The starting design was a 113-residue nanobody lying across a helical patch and a neighbouring strand of its target, an antibiotic biosynthesis monooxygenase from Alphaproteobacteria (possibly a single domain of it). All structures and binding changes described here were predicted by computation, and none was observed experimentally.

Target sequence: MFVVTVTFTLKPGTRDTFLPLMVENASTSLREEAGCQQFDVCLGDDPETVFLYEVYDDSAAFSAHLESVHFQSFDTAVADMIATKVVHQYSEVIR

Starting nanobody: DVQLQASGGGSVQAGGSLRLSCVASQNIDDSFFMGWYRQVPGSQRERVALITDITTSQAGSVEGRFTISRDNAKNSIYLQMNNLKPEDSAVYYCRADGIYDYWGQGTQVTVSS

A model of the two together, with the target as the first chain:
């Protein structure tokens, strides 16, 4: 089990364009990637912050996500909307 | 803070080769992926090559012509560009995406007919 967390801080005024693209990438990942177990798009009180909670079978499944056409399309479409992005990986998960 | 310095751009005739280099100011071997992107004025950046711990890949538009590689001991990534075409003319940016997402300043590639 391999967990990836992402925190986006968006540029002002980009959320309404970013969010549908993010949701489409999350939905496509769950549908098309055999190794994608979970992909949550989380919103809090700050309208410019978007948090992702992603679960993959292993690190190879995460690499497959990064190589996918749907991720590449998302990544290039939103690149100019992002002020900062912080990513963490976790290979040990205790349940 | 990590800084990426891209170099190796220039002018070349169609059919020629260039090797782009990108040197990081700090260790980048914990990056989740690294890549090369290109942009012509007025367009979105296009990913032309990707390298992860496991695989490399390239865009269909550069298939078989460009090769990404990395040398962790030198904190560097490279793009070998062969059989260059005029449509490859762009500013090329390197990227290292780990805990934080870092971009280089870009290097100009110009391919003449």
């Amino acid at each position: 089990m391999f967990v990836v967390t992402v925190t986006f801080t968006l540029k002002p005024g980009t959320r309404d364009t970013f969010l549908p693209l993010m949701v489409e990438n999350a939905s496509t990942s769950l549908r098309e990637e055999a190794g994608c177990q979970q992909f949550d798009v989380c919103l809090g009180d700050d309208p410019e912050t978007v948090f992702l909670y992603e679960v993959y079978d292993d690190s190879a499944a995460f690499s497959a996500h990064l190589e996918s056409v749907h991720f590449q399309s998302f990544d290039t479409a939103v690149a100019d909307m992002i002020a900062t992005k912080v990513v963490h990986q976790y290979s040990e998960v205790i349940r | 803070d990590v800084q990426l310095q891209a170099s190796g751009g220039g002018s070349v005739q169609a059919g020629g080769s260039l090797r782009l280099s990108c040197v990081a100011s700090q260790n980048i071997d914990d990056s989740f992926f690294m890549g090369w992107y290109r942009q012509v004025p007025g367009s979105q950046r296009e990913r032309v090559a990707l390298i992860t711990d496991i695989t490399t890949s390239q865009a269909g538009s550069v298939e078989g012509r460009f090769t990404i590689s990395r040398d962790n001991a030198k904190n560097s990534i490279y793009l070998q560009m062969n059989n260059l075409k005029p449509e490859d003319s762009a500013v090329y940016y390197c990227r290292a995406d780990g805990i934080y997402d870092y971009w280089g300043q870009g290097t100009q590639v110009t391919v003449s007919s």

Residues are numbered sequentially along each chain, without an antibody numbering scheme. On the helical side, the nanobody's Phe33 rested on target Leu66 and Phe71, Leu50 and Thr55 met Glu67, and framework Arg47 hydrogen-bonded to Gln72 and the Leu66 backbone. CDR3 ran beside the target strand, pairing backbones at Val87, while its Arg95 and Asp97 formed salt bridges with target Asp75 and Lys85, respectively. This design was the first lead, and each variant was built on the lead of the moment.

## Variant 1: CDR1 and CDR3

Swapping in p.Phe32Ile+p.Arg95Lys+p.Gly98Ser+p.Ile99Asn gave a binder predicted to be weaker. The nanobody's Phe32 had lain against target Val87 and Gln89, Arg95 had paired with Asp75, and Gly98 and Ile99 had sat beside Val87. The variant could not be placed reliably, and no single mutation could be blamed.

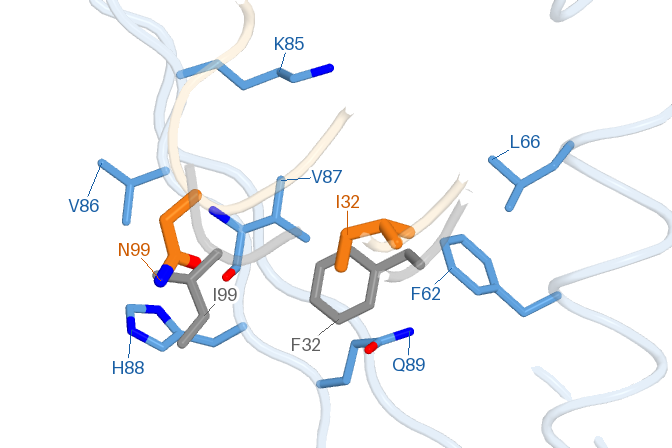
p.Phe32Ile and p.Ile99Asn near target Phe62, Leu66 and Lys85 to Gln89, with old side chains in gray, new ones in orange and target residues in blue. Only one of the repeated predictions is pictured each time, with dashes for its possible hydrogen bonds; the text follows the consensus of the predictions, so the two can differ.

## Variant 2: Charges in CDR3

Against the target, p.Arg95Tyr+p.Asp101Glu was predicted to perform worse than the current lead. Tyrosine could not replace the positive charge facing target Asp75, and glutamate lengthened a side chain already resting on target Lys85. Either might have hurt, but the modelled pose was too uncertain to tell.

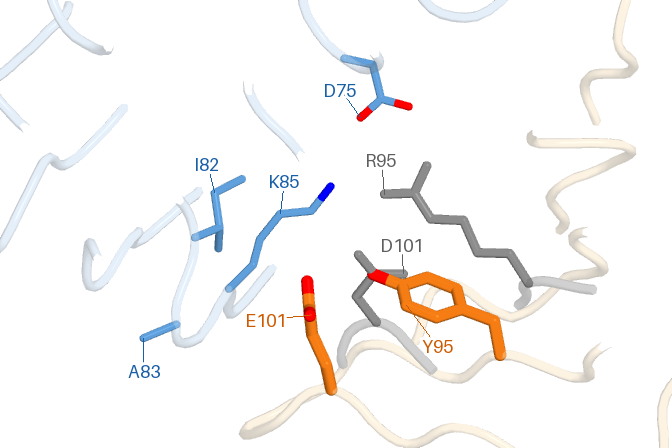
p.Arg95Tyr and p.Asp101Glu with target Asp75, Ile82, Ala83 and Lys85.

## Variant 3: Position 97

The single mutation p.Asp97Ile was expected to weaken binding. It replaced the salt-bridge partner of target Lys85 with a branched hydrophobic residue, and no dependable pose emerged. In this setting, isoleucine apparently offered too little in exchange for the charge pair.

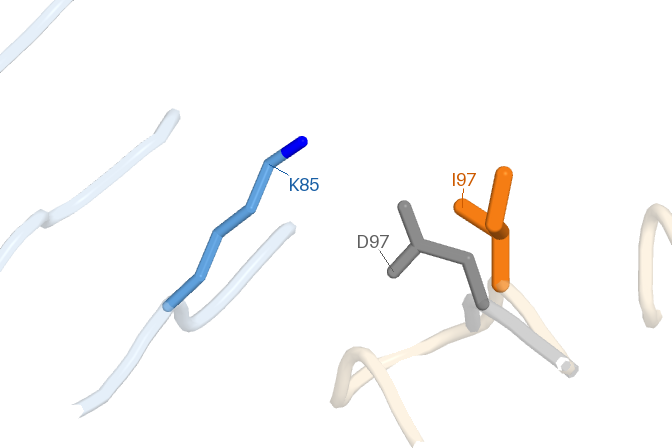
p.Asp97Ile beside target Lys85.

## Variant 4: Two aromatic residues

When introduced into this binder, p.Phe32Thr+p.Tyr100Val impaired predicted binding. Both rings had covered the target strand, Phe32 at Val87 and Gln89, and Tyr100 at Val86. The smaller replacements may have buried less surface, though their placement was unresolved.

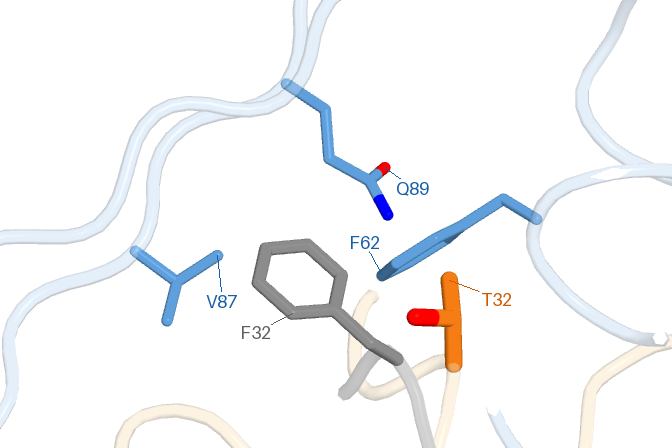
p.Phe32Thr near target Phe62, Val87 and Gln89, with the variant laid onto the earlier design's pose.

## Variant 5: Position 98

Putting in p.Gly98Leu left a weaker binder in the calculation, with no trustworthy pose. The nanobody's Gly98 had only grazed target Val87, so lost contacts explained little. Glycine permits backbone angles that other residues resist, and CDR3 may have needed that freedom.

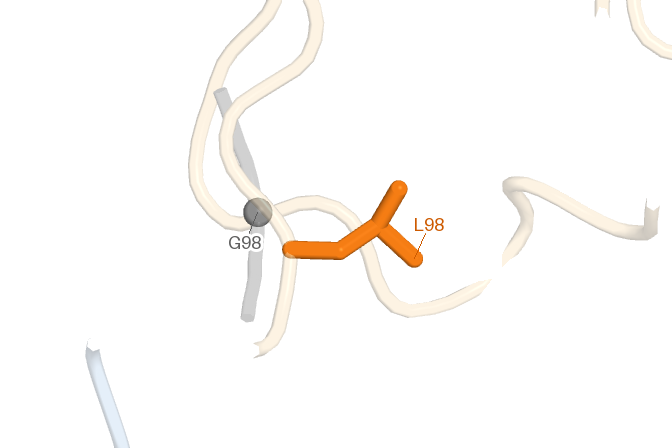
p.Gly98Leu, with no target residue close enough to be drawn.

## Variant 6: Leucines in CDR2 and CDR3

The p.Ile54Leu+p.Asp97Leu variant was computed to fare worse against the target than the current lead. It reshaped the side chain resting on target Ala60 and removed the salt bridge to Lys85. Without a reliable pose, the two effects could not be separated.

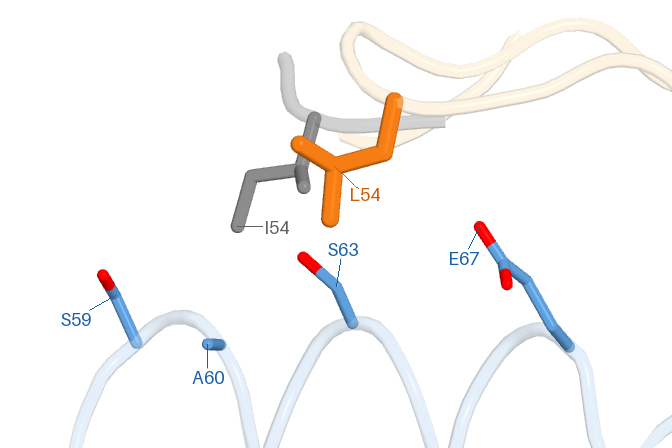
p.Ile54Leu with target Ser59, Ala60, Ser63 and Glu67.

## Variant 7: CDR1 and CDR2

The set p.Phe32Leu+p.Thr52Ala+p.Asp53Pro+p.Thr55Lys was expected to reduce binding. The nanobody's Phe32 had contacted the target strand and Thr55 had hydrogen-bonded to Glu67, whereas Thr52 and Asp53 had touched little or nothing. The new arrangement was uncertain and the cause unclear, so the starting design remained the lead.

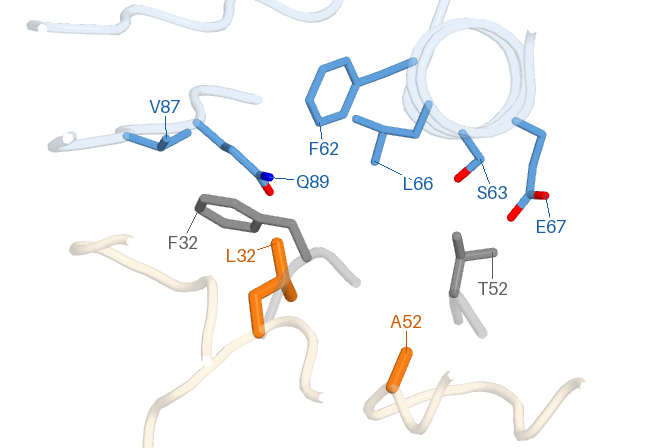
p.Phe32Leu and p.Thr52Ala with target Phe62, Ser63, Leu66, Glu67, Val87 and Gln89.

## Variant 8: CDR2 and position 99

Once introduced, p.Ile54Thr+p.Thr55Lys+p.Ile99Arg improved predicted binding, and the variant became the current lead. The nanobody's Lys55 turned a hydrogen bond with target Glu67 into a salt bridge, while Thr54 gave up Ala60 and just brushed Glu67. Arg99 kept the backbone pairing with Val87 and added a hydrogen bond to His88.

In the framework, Tyr37 came to rest on target Thr76 and Arg45 paired with Asp80, although Arg47 lost its bond to the Leu66 backbone. The broader polar interface plausibly explained the gain, which belonged to the three mutations together.

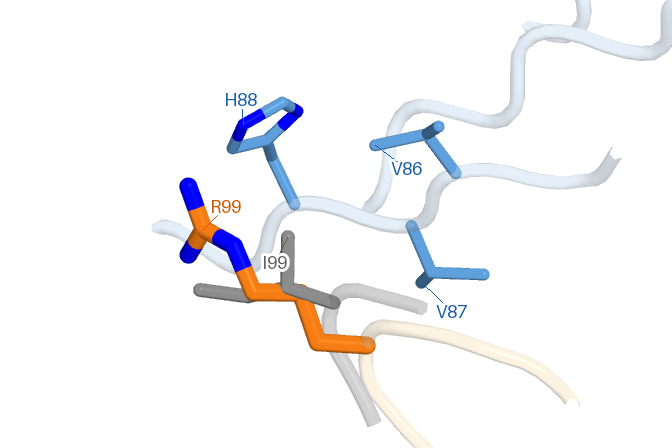
p.Ile99Arg alongside target Val86, Val87 and His88.

## Variant 9: All three loops

Swapping in p.Phe33His+p.Leu50Gly+p.Thr52Gly+p.Arg99Ala produced a much weaker predicted binder that could not be positioned reliably. Histidine put a more polar ring where Phe33 had met target Phe71, and alanine removed the arginine that reached His88. The glycines replaced only marginal contacts, but might have loosened CDR2.

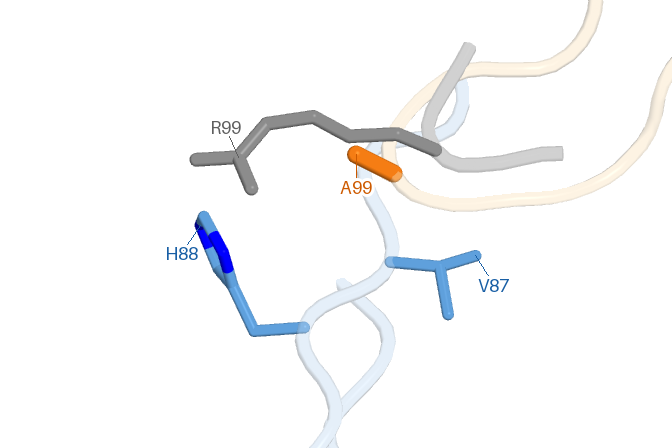
p.Arg99Ala with target Val87 and His88.

## Variant 10: Two tyrosines

Against the target, p.Phe33Tyr+p.Arg95Tyr was predicted to perform far below the current lead. One mutation added a hydroxyl to the ring contacting target Phe71, and the other again removed the charge opposite Asp75. Burying a polar group or losing the salt bridge could each be costly, but no firm pose settled the matter.

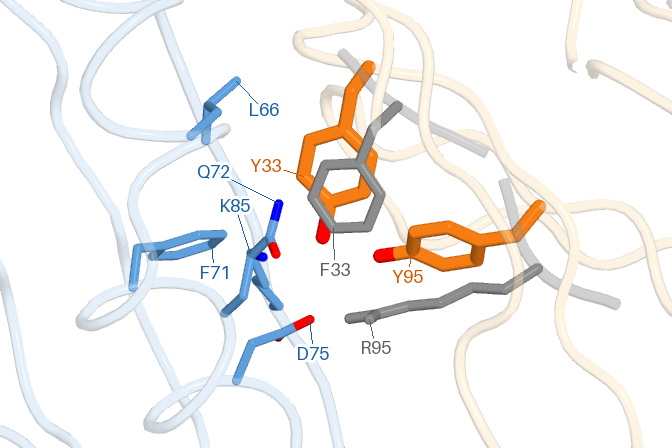
p.Phe33Tyr and p.Arg95Tyr among target Leu66, Phe71, Gln72, Asp75 and Lys85.

## Variant 11: Position 98 again

On its own, p.Gly98Phe was expected to weaken binding severely, and the pose became uncertain. The nanobody's glycine had still made only a glancing contact with target Val87. Alongside the leucine result, this suggested that the loop could not accommodate a bulky side chain here.

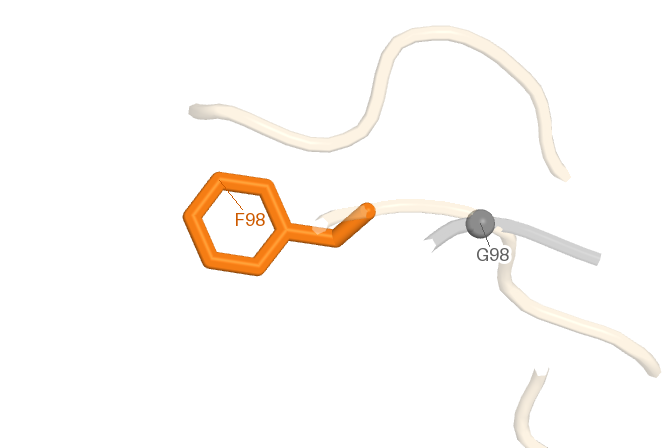
p.Gly98Phe, with no target residue near enough to be shown.

## Variant 12: Leucines in CDR1 and CDR3

In this binder, p.Phe32Leu+p.Asp97Leu strengthened predicted binding and was carried forward. The nanobody's Leu32 kept the hydrophobic contacts that Phe32 had by then made with target Phe62 and Leu66, but released Val87 and Gln89. Asp97 had been paired with target Lys85 while also sitting near the like-charged Asp75. Leu97 lay against Lys85 instead, and Arg99 now packed against His88.

Relief of that repulsion may have offset the lost salt bridge. Both mutations had appeared in unfavourable variants of the starting design, so their value seemed to depend on context.

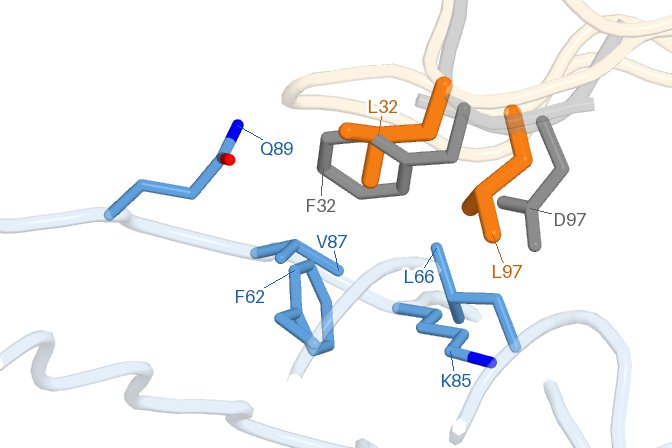
p.Phe32Leu and p.Asp97Leu with target Phe62, Leu66, Lys85, Val87 and Gln89.

## Variant 13: Positions 52 and 53

With p.Thr52Gly+p.Asp53Pro swapped in, the binder ended up far weaker in the prediction and lacked a dependable pose. Its Thr52 had scarcely reached target Glu67 and Asp53 had no steady partner, so contacts did not explain the drop. Glycine and proline both alter backbone preferences, which may have mattered more.

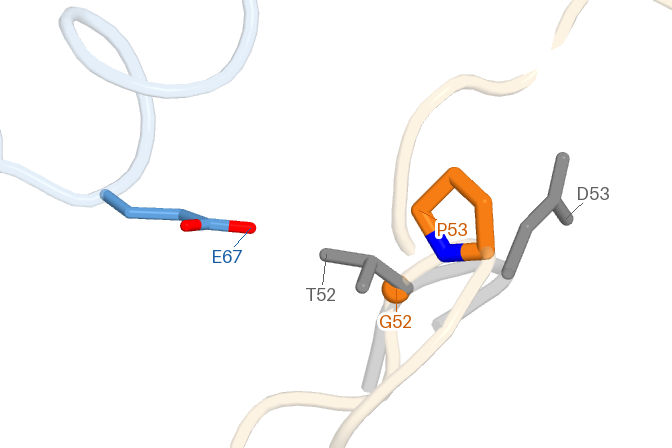
p.Thr52Gly and p.Asp53Pro near target Glu67, with the variant laid onto the earlier design's pose.

## Variant 14: Position 50

The p.Leu50Met variant was predicted to outperform the current lead and took its place. The nanobody's Leu50 had only skimmed target Gln72, whereas Met50 settled against Glu67. The longer, more flexible side chain presumably reached the helical surface more easily.

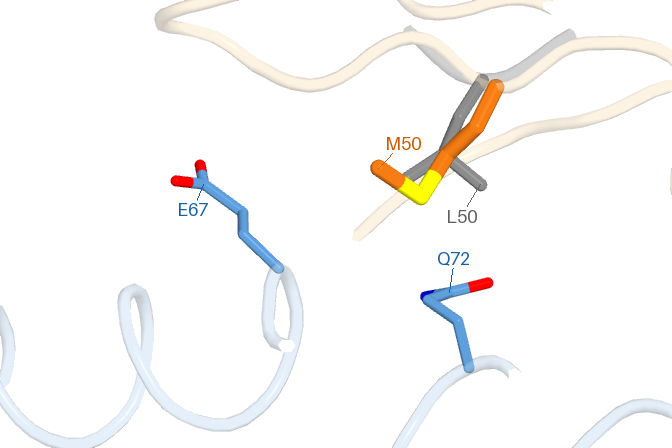
p.Leu50Met with target Glu67 and Gln72.

## Variant 15: CDR1 and CDR2 revisited

The combination p.Asp29Ser+p.Met34Leu+p.Thr52Gly+p.Asp53Pro was expected to improve binding greatly, and it became the current lead. The nanobody's Pro53 now lay on target Ser63 and Glu67, and both Thr54 and Lys55 gained backbone hydrogen bonds with Glu67. Gly52 stayed peripheral, and positions 29 and 34 made no steady target contact before or after.

The same glycine-proline pair had fared very poorly in variant 13. Met50, the two CDR1 mutations, or both may have let CDR2 adopt a better-fitting shape, but no variant separated them.

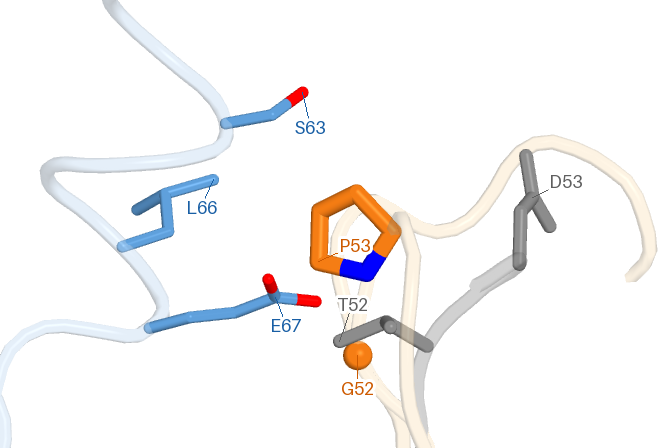
p.Thr52Gly and p.Asp53Pro with target Ser63, Leu66 and Glu67.

## Variant 16: CDR2 and CDR3

When introduced, p.Met50Leu+p.Thr54Arg+p.Gln58Tyr+p.Arg99Glu badly impaired predicted binding and shifted the pose. The nanobody's Arg54 lost threonine's hydrogen bonds with target Glu67, Leu50 only grazed Gln72 where Met50 had come to rest, and position 58 remained out of contact. Glu99 lay on Gln89, abandoning His88 and the Val87 backbone.

Binder Leu32 also left Phe62 and Leu66, while Phe33 slid from Phe71 to Ser63, Leu66 and Glu67. Losing anchors on both helix and strand probably let the nanobody drift.

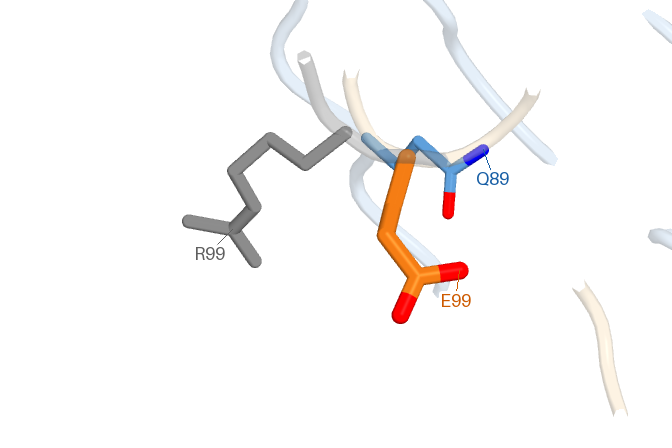
p.Arg99Glu near target Gln89, with the old binder laid onto the new pose.

## Variant 17: Positions 33, 58 and 100

Swapping in p.Phe33Leu+p.Gln58Tyr+p.Tyr100Phe made for a far weaker modelled binder. Its Leu33 and Phe100 held no steady contacts where their predecessors had met target Phe71 and Val86, and Tyr58 added none. Framework Arg47 also lost its hydrogen bond to Gln72. These losses fitted the outcome, though no one mutation could be singled out.

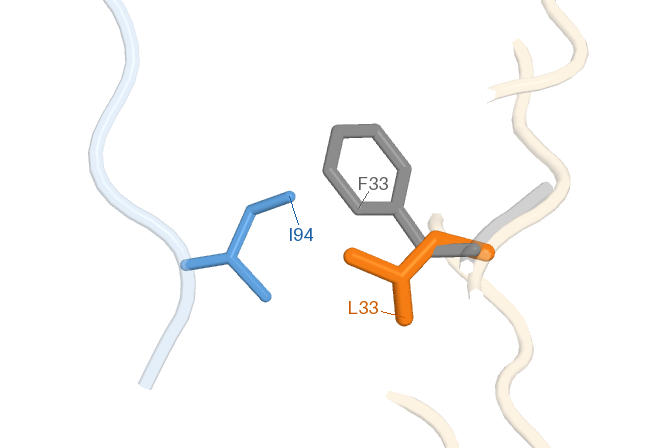
p.Phe33Leu with target Ile94, the old binder laid onto the new pose.

## Variant 18: Position 100

Against the target, p.Tyr100Lys was predicted to do worse than the current lead. The nanobody's tyrosine had covered target Val86, whereas lysine only brushed Val86 and Lys85. The likely cost was the ring's packing surface, perhaps compounded by a positive charge near Lys85.

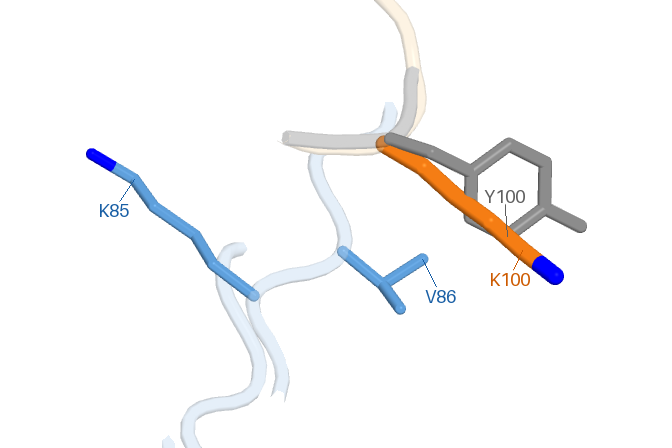
p.Tyr100Lys beside target Lys85 and Val86.

## What the target wants

The best design overall was variant 15, which also carried the mutations of variants 8, 12 and 14. It was predicted to bind far better than the start, with a confidently modelled interface.

Final nanobody: DVQLQASGGGSVQAGGSLRLSCVASQNISDSLFLGWYRQVPGSQRERVAMIGPTKTSQAGSVEGRFTISRDNAKNSIYLQMNNLKPEDSAVYYCRALGRYDYWGQGTQVTVSS

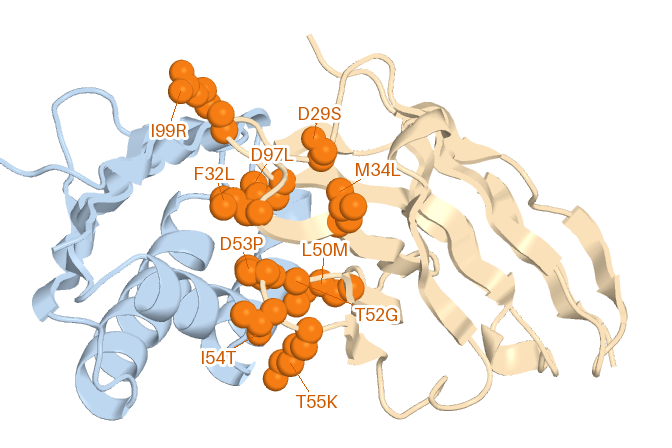
The whole final complex, with the target in pale blue, the binder in pale orange and side chains that differ from the start as orange spheres.

On the helical side, the predictions favoured hydrophobic binder residues, with Leu32 on target Phe62 and Leu66, Phe33 on Phe71, and a flexible Met50 against Gln72. Target Glu67 was the focus of CDR2, packed against by Pro53 and hydrogen-bonded by Thr54 and Lys55. The Gly52-Pro53 pair was favoured only in the company of Ser29, Leu34 and Met50.

Along the strand, they favoured Leu97 and Asp101 against target Lys85, Tyr100 over Val86, and Arg99 pairing backbones with Val87 while resting on His88. The binder's positive Arg95 and Arg45 met the acidic Asp75 and Asp80. Framework Tyr37, Gln39, Gln44, Arg47 and Trp103 extended the contact from target Gln72 to Asp80, though none was tested by mutation.

The clearest things to avoid were bulk at binder position 98 and lysine in place of Tyr100. Every variant replacing Phe33 or Arg95 also had weaker predicted binding, as did those replacing Arg99, but always alongside other mutations, so the case for keeping those residues was less direct.